Engineer: A tryptophan sits in a helix at this site, right after an arginine. What protein is it part of?

Analyst: A NUDIX hydrolase from Burkholderiales, possibly just one domain of it. Every structure and binding effect here is a model's prediction, not an experimental finding.

Engineer: The target sequence is: MAIETPQGLLKLISYVGVRRAGRLLIVRYDTPPNPDKPGWWIPAPEAAYGEDPLEVAARELSRLGYDDVMPRVVDVESFPVGERNWHVVVHCLAEVHADPQPGAGIAQWRWCSEAELPEAAEFAHKRWEQALARRLIRFGAA

The starting design, a 92-residue minibinder, is: SDDDEDAERLKRAQKLFDEQVRKYRAIKKKYKNGEEDGNTADQLEEILDLIEKAYDELEKVSSPKQESKKRRLMRGLYDLEYDVEELMKELQ

A model of the two together, with the target as the first chain:
Amino acid sequence: MAIETPQGLLKLISYVGVRRAGRLLIVRYDTPPNPDKPGWWIPAPEAAYGEDPLEVAARELSRLGYDDVMPRVVDVESFPVGERNWHVVVHCLAEVHADPQPGAGIAQWRWCSEAELPEAAEFAHKRWEQALARRLIRFGAA
Amino acid sequence: SDDDEDAERLKRAQKLFDEQVRKYRAIKKKYKNGEEDGNTADQLEEILDLIEKAYDELEKVSSPKQESKKRRLMRGLYDLEYDVEELMKELQ
Repeated sequence: MAIETPQGLLKLISYVGVRRAGRLLIVRYDTPPNPDKPGWWIPAPEAAYGEDPLEVAARELSRLGYDDVMPRVVDVESFPVGERNWHVVVHCLAEVHADPQPGAGIAQWRWCSEAELPEAAEFAHKRWEQALARRLIRFGAA
Repeated sequence: SDDDEDAERLKRAQKLFDEQVRKYRAIKKKYKNGEEDGNTADQLEEILDLIEKAYDELEKVSSPKQESKKRRLMRGLYDLEYDVEELMKELQ
């Protein structure tokens, strides 16, 4: 059930960091989940009413071909976006050991180290998403 | 020190952000009141340029001590950028 706010609706989103040997998976969709947000995405499924964000992340991992990988929650951020949306984003991380085998909706994918990340303008969520990508790559490194 | 430099970068980025929030709110108020002038689009573009400058300062911040403040400001800039772009769409 959405939470009424003065400006609109809560969106609960699982950002699913898929990491392999210090590189993060980014994807391009055939049809972006938001038509105003083309470009590279960290997979970011929205939770439906009553869904557990870790289960949402696990389902996204399964869509990418990872059926036996457990995601971990590594952070939470909360902020408004415009007048109607309140985003609560749960940052999840999963270590994997193989290339993805995604379903039909993903047009491209690639593994990126920090140095290989595309320019911020090429991310669907620009500077914020590029910065999140860096944090996910760096998470747990000494 | 690197920590002192990062603190100054955050201070500059925060100042830029606060100034652009004020400018945006003033422009939005005039727009809502039917009082906008022919410079509104140019003023919004200037705000976007200064948002980018604030992002550039934040990108240089690497100190773990400043990470929480950096992230908070990143979120604020994202929201302000969204608001400015939405208003620009309305002008088109």

How do they meet?

Analyst: That arginine and tryptophan are the target's R127 and W128, on a helix that continues through A131, L132, R134 and R135. Nearby, a target strand carries D75, E77 and F79. The binder's helix 2 faces R127, while its helix 3 reaches the strand and neighbouring loops. Each trial alters the parent, meaning the best binder so far.

Engineer: The first trial is E59N, in helix 2. What is the predicted effect on binding?

Analyst: Negative, strongly. Binder E59 forms salt bridges with target R127 and R134, whereas the variant has no dependable placement. Asparagine is shorter and uncharged, so it probably cannot hold those arginines.

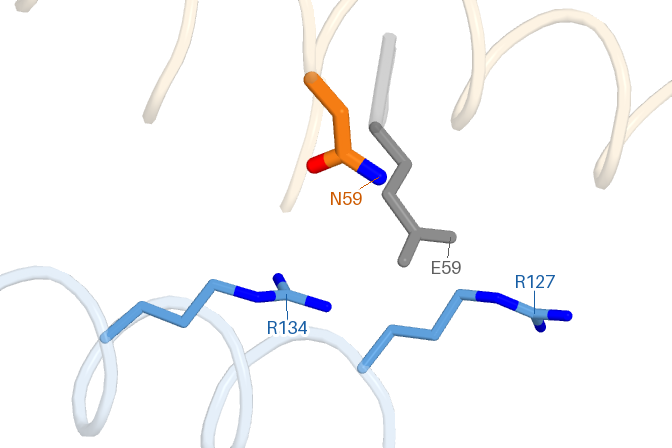
E59N beside target R127 and R134, with the old side chain gray, the new one orange and target residues blue. Dashes in these pictures mark polar contacts in a single prediction; the text follows the consensus of the predictions, so the two can differ.

Engineer: Characterise the predicted outcome of E52D, on the same helix.

Analyst: Essentially unchanged binding. Aspartate keeps the glutamate's salt bridge to target R127, and binder M74 picks up contact with target A131. A shorter acid seems to suffice, but the parent stays.

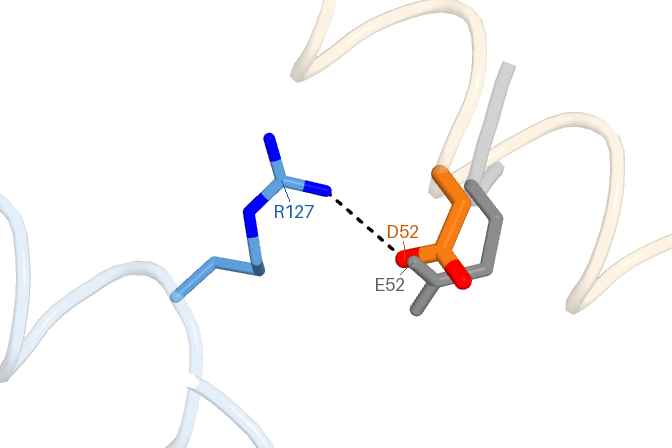
E52D with target R127.

Engineer: True or false: E52L strengthens predicted binding.

Analyst: False; it gets much weaker, and no reliable complex emerges. Leucine cannot form a salt bridge with target R127. Since aspartate is tolerated, charge appears to matter more than length here.

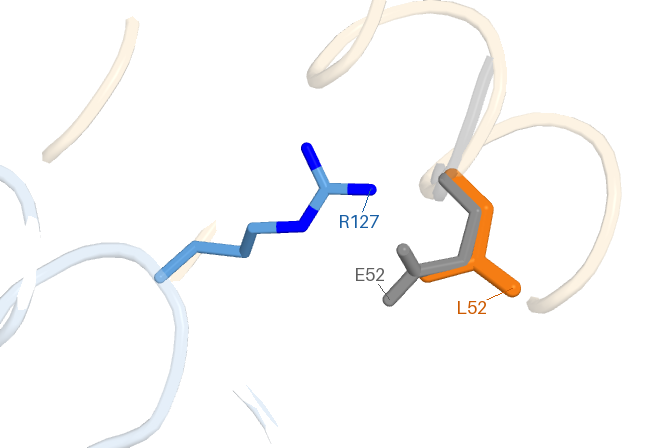
E52L laid onto the parent's pose, with target R127.

Engineer: With R71Y and R75M together in helix 3, would the binder be expected to lose its grip?

Analyst: Yes, it would loosen greatly. Binder R71 pairs with target D75 and E77, and binder R75 pairs with E77 while resting against F79. Neither replacement is charged, and the variant cannot be placed with confidence. Losing both arginines may be too much, though this trial cannot divide the blame.

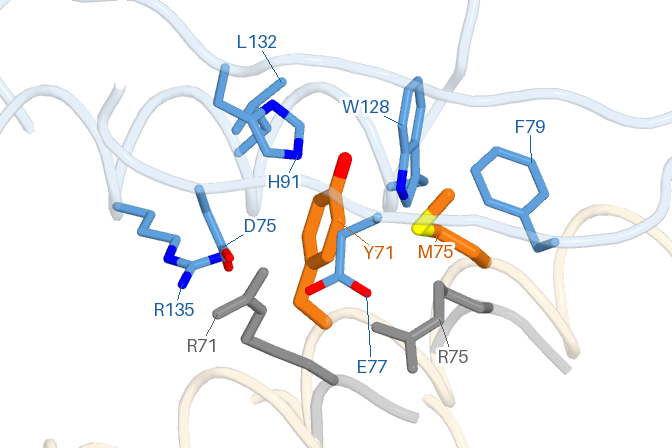
R71Y and R75M among target D75, E77, F79, W128 and R135.

Engineer: Does K89D, near the end of helix 3, gain or lose predicted affinity?

Analyst: It loses a great deal. Binder K89 makes a salt bridge with target D36, and the variant has no trustworthy pose. Putting one acid opposite another plausibly turns attraction into repulsion.

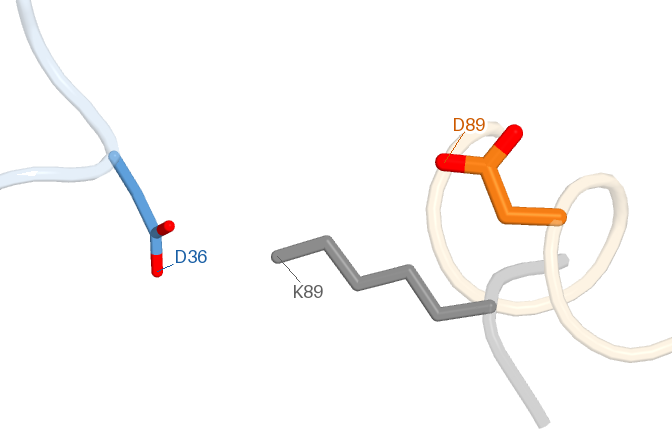
K89D with target D36.

Engineer: What is the predicted effect of R71M?

Analyst: Positive. Binder R71 pairs with the strand's acids but also lies close to the positive charge of target R135. Methionine instead nestles against target W128, A131, L132 and R135, suggesting that this patch suits a flexible, nonpolar side chain.

The pose shifts too. Binder E67 meets target R135, and binder S68 hydrogen-bonds to target D75 and R135, while binder R75 leaves target E77 and binder Y78 leaves target F79. This variant becomes the parent.

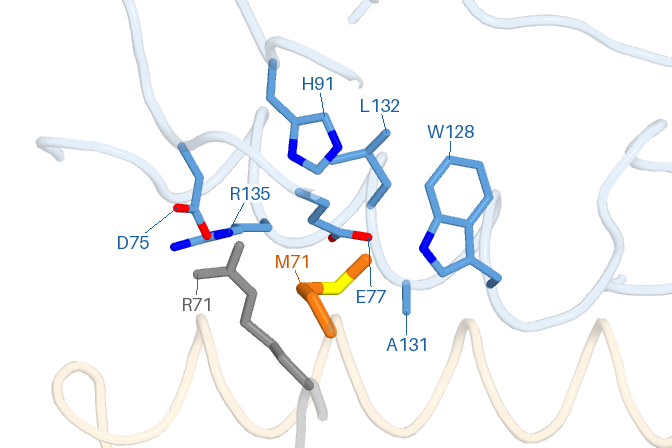
R71M among target D75, E77, W128, A131, L132 and R135.

Engineer: Characterise the predicted outcome of R75L.

Analyst: Impaired binding. Binder R75 now lies against target F79 and W128. Leucine keeps those contacts and adds target E77, but binder R72 loses its links to target D75 and the V76 backbone. That loss may contribute, as may setting a greasy group beside an acid.

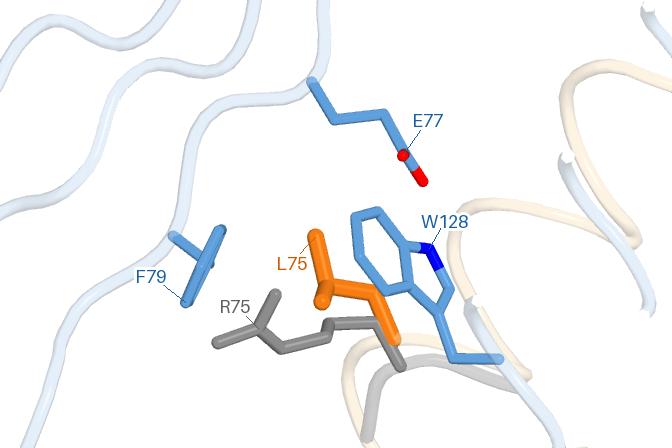
R75L with target E77, F79 and W128.

Engineer: True or false: E59D strengthens predicted binding.

Analyst: False; it is essentially unchanged. Aspartate preserves the salt bridge to target R127, and binder Y78 gains contact with target W128. As at binder position 52, either acid seems to serve. The parent stays.

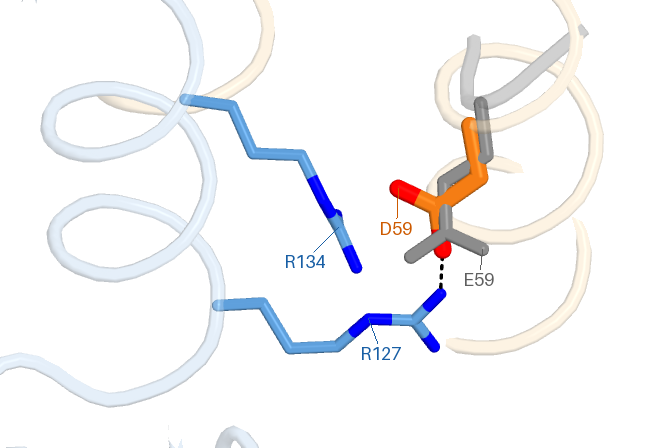
E59D with target R127 and R134.

Engineer: Would M74V with Y78E, both in helix 3, be expected to loosen the grip?

Analyst: Yes, severely. Valine still touches target R127 and W128, as methionine does. Binder Y78 hydrogen-bonds to target K37 and lies along H125 and K126, but glutamate trades these for target W128 and R127, including the R127 backbone. Binder D56 loses its bridge to R127, while binder E67 gains one to target R138. Removing the ring may be costly, but neither swap is isolated.

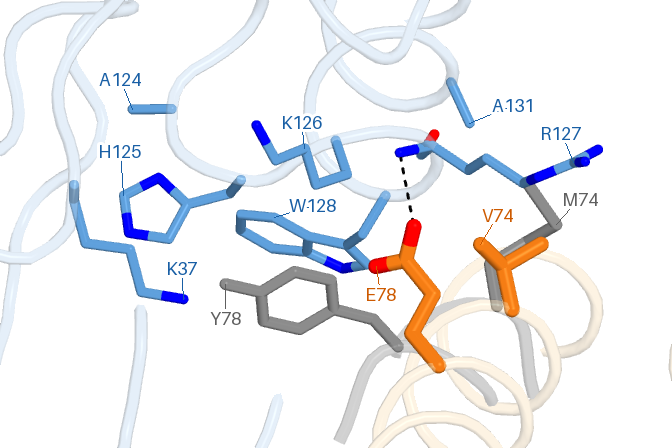
Y78E and M74V with target K37, H125, K126, R127 and W128.

Engineer: Does S68R with M74L gain or lose predicted affinity?

Analyst: Neither; it is about conserved. Serine's hydrogen bonds to target D75 and R135 give way to an arginine that pairs with D75 and bonds to the V76 backbone, but sits near the like-charged R135. Leucine keeps methionine's contacts with target R127 and W128.

Elsewhere, new hydrogen bonds reach target S78, A124 and D36, while binder D56 and E59 lose their bridges to R127 and binder R72 loses its bridge to D75. The gains and losses may cancel, and the parent stays.

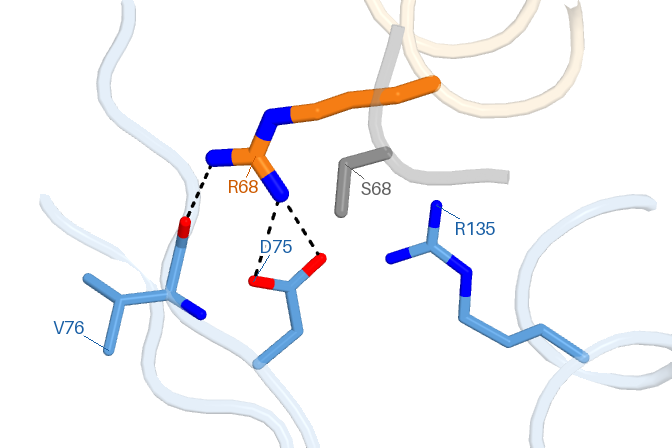
S68R with target D75, V76 and R135.

Engineer: What is the predicted effect of E59P with M71A?

Analyst: Negative, strongly, with no credible pose. Proline removes an acid facing target R127 and can distort a helix. Alanine is probably too small to cover the patch around target W128 and L132. Either could be responsible.

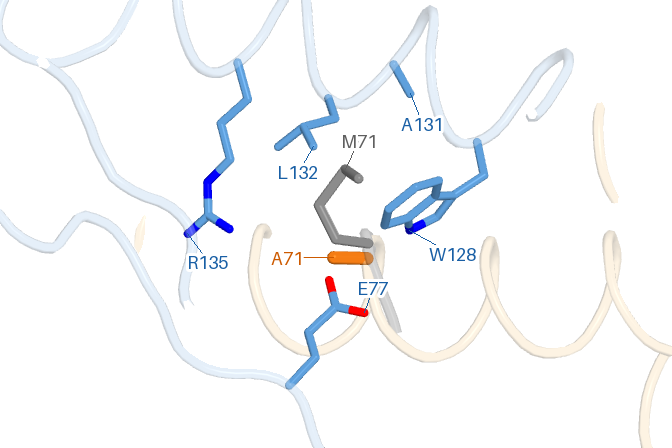
M71A laid onto the parent's pose, with target W128, A131, L132 and R135.

Engineer: Characterise the predicted outcome of E67Y with M71K.

Analyst: Greatly impaired binding. Tyrosine replaces binder E67's salt bridge to target R135 with packing and hydrogen bonds to D75 and R135. Lysine abandons methionine's patch for target D75, V76 and E77, and binder S68 and R72 both lose their links to D75. The new polar contacts apparently fail to repay those losses, though the swaps cannot be separated.

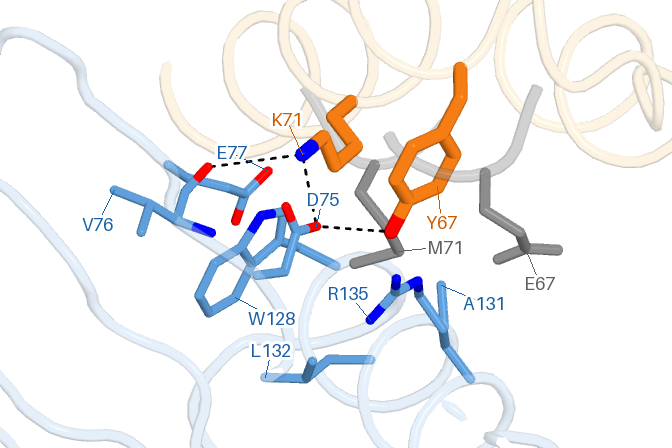
M71K and E67Y with target D75, V76, E77, W128, L132 and R135.

Engineer: True or false: R72K with Y82Q, both in helix 3, strengthens predicted binding.

Analyst: True, it improves. Binder R72 engages target D75, V76 and E77, whereas lysine sits further along the strand, with hydrogen bonds involving backbone at target E77 and S78. Binder Y82 only grazes target D36, but glutamine hydrogen-bonds to target K37.

Binder M74 also gains contact with target A131, and binder Y78 with target W128. The fit looks snugger, although neither swap can claim the credit alone. Both join M71 in the new parent.

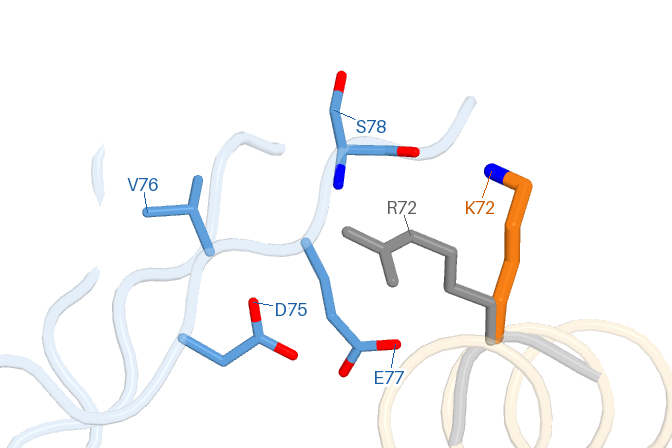
R72K with target D75, V76, E77 and S78.

Engineer: Would S68V with D79W be expected to loosen the grip?

Analyst: Yes, it would loosen. Valine lacks serine's hydroxyl, so the hydrogen bonds to target D75 and R135 vanish. Binder D79 only brushes target F79 and P80, while tryptophan lies against F79, V81 and W128.

However, binder M71 and M74 both lose W128, and binder D56 loses target R127, despite new salt bridges to target E77 and E83. The large ring may displace better contacts, but the lost hydroxyl could matter too.

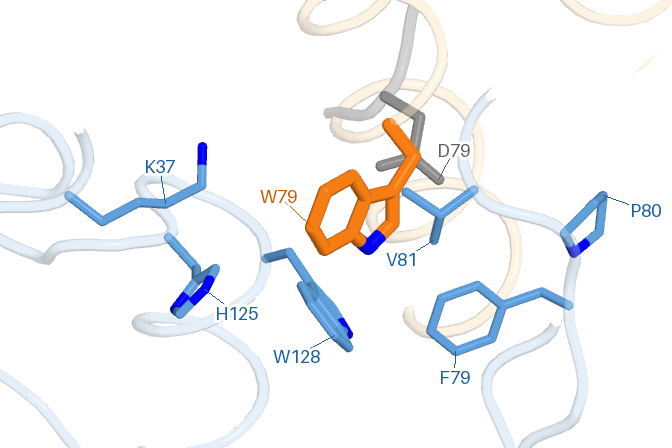
D79W with target F79, P80, V81 and W128.

Engineer: Does E59H gain or lose predicted affinity?

Analyst: It loses affinity. The salt bridge to target R127 disappears, and histidine makes only glancing contact with target R134. A mostly neutral ring is presumably a poor substitute for an acid between arginines.

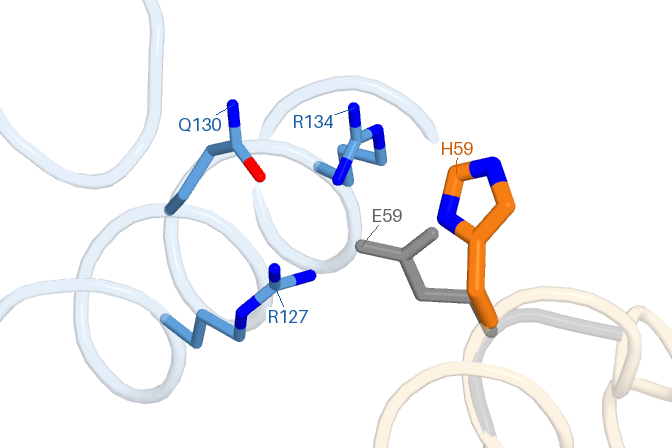
E59H with target R127, Q130 and R134.

Engineer: What is the predicted effect of E59K with E67K?

Analyst: Negative, strongly, and the binder's placement becomes uncertain. In the parent, binder E59 pairs with target R127 and binder E67 rests against target R135. Both swaps put a positive charge beside an arginine, so repulsion is a likely cause, though their shares are unknown.

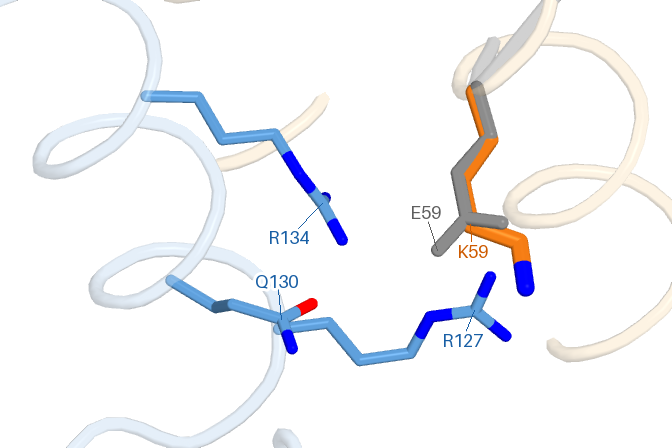
E59K laid onto the parent's pose, with target R127, Q130 and R134.

Engineer: Characterise the predicted outcome of M71R, which restores the starting residue.

Analyst: Greatly impaired binding. Arginine leaves target W128, A131 and L132 to pair with D75, bond to the V76 backbone and lie against E77 and R135. Binder S68 loses target D75 and binder M74 loses target A131, although binder E67 gains a bridge to R135. This single swap suggests that covering the nonpolar patch is worth more than those salt bridges.

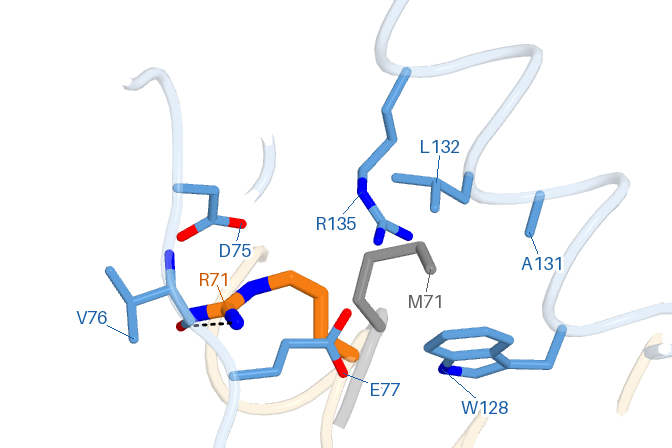
M71R with target D75, V76, E77, W128, A131, L132 and R135.

Engineer: True or false: R75Y strengthens predicted binding.

Analyst: False; it gets weaker. Tyrosine keeps arginine's contacts with target F79 and W128 and adds a hydrogen bond to target H87, while other binder residues gain packing. The contacts do not explain the decline. Since leucine also fares worse, arginine's charge may help beside these aromatic rings.

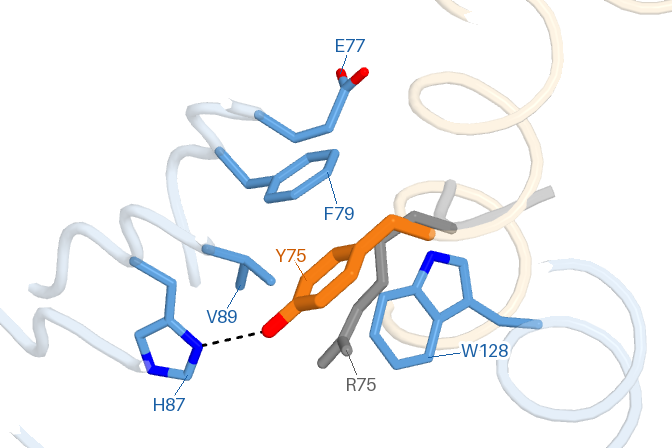
R75Y with target E77, F79, H87, V89 and W128.

Engineer: Which design is best overall?

Analyst: The one carrying R71M, R72K and Y82Q. Its predicted binding is far better than the starting design's, and its interface is modelled with confidence.

Its sequence is: SDDDEDAERLKRAQKLFDEQVRKYRAIKKKYKNGEEDGNTADQLEEILDLIEKAYDELEKVSSPKQESKKMKLMRGLYDLEQDVEELMKELQ

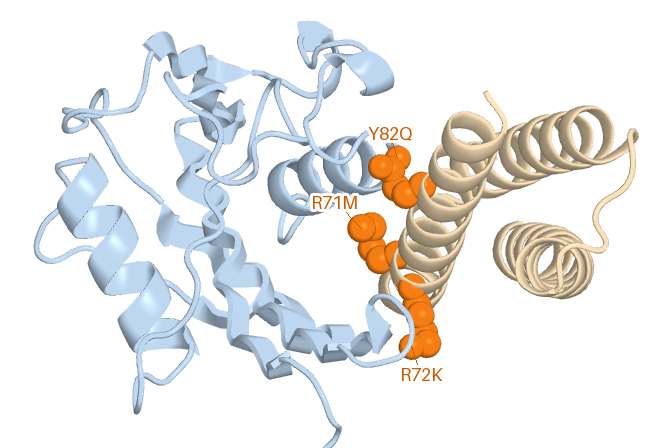
The final complex, with the target pale blue, the binder pale orange and side chains that differ from the start as orange spheres.

Engineer: So what does this target want from a binder?

Analyst: The predictions favor acids around target R127, supplied by binder positions 52, 56 and 59, with Y55 packed alongside. Glutamate or aspartate serves at 52 and 59. They also favor methionine at binder position 71, covering target W128, A131 and L132, supported by nonpolar contact from M74 and the ring of Y78.

Around that core, the favored binder has R75 against target F79 and W128, and E67 against target R135. Its S68 hydrogen-bonds to target D75 and R135, K72 to the strand and Q82 to target K37, though the last two are supported only as a pair.

The predictions argue against removing the acid at binder position 52 or 59, putting a positive charge at 71, or using leucine or tyrosine at 75. An acid at 89 also fares badly in the starting pose. Extra contacts alone are a poor guide, especially when they come at the expense of the packing around target W128.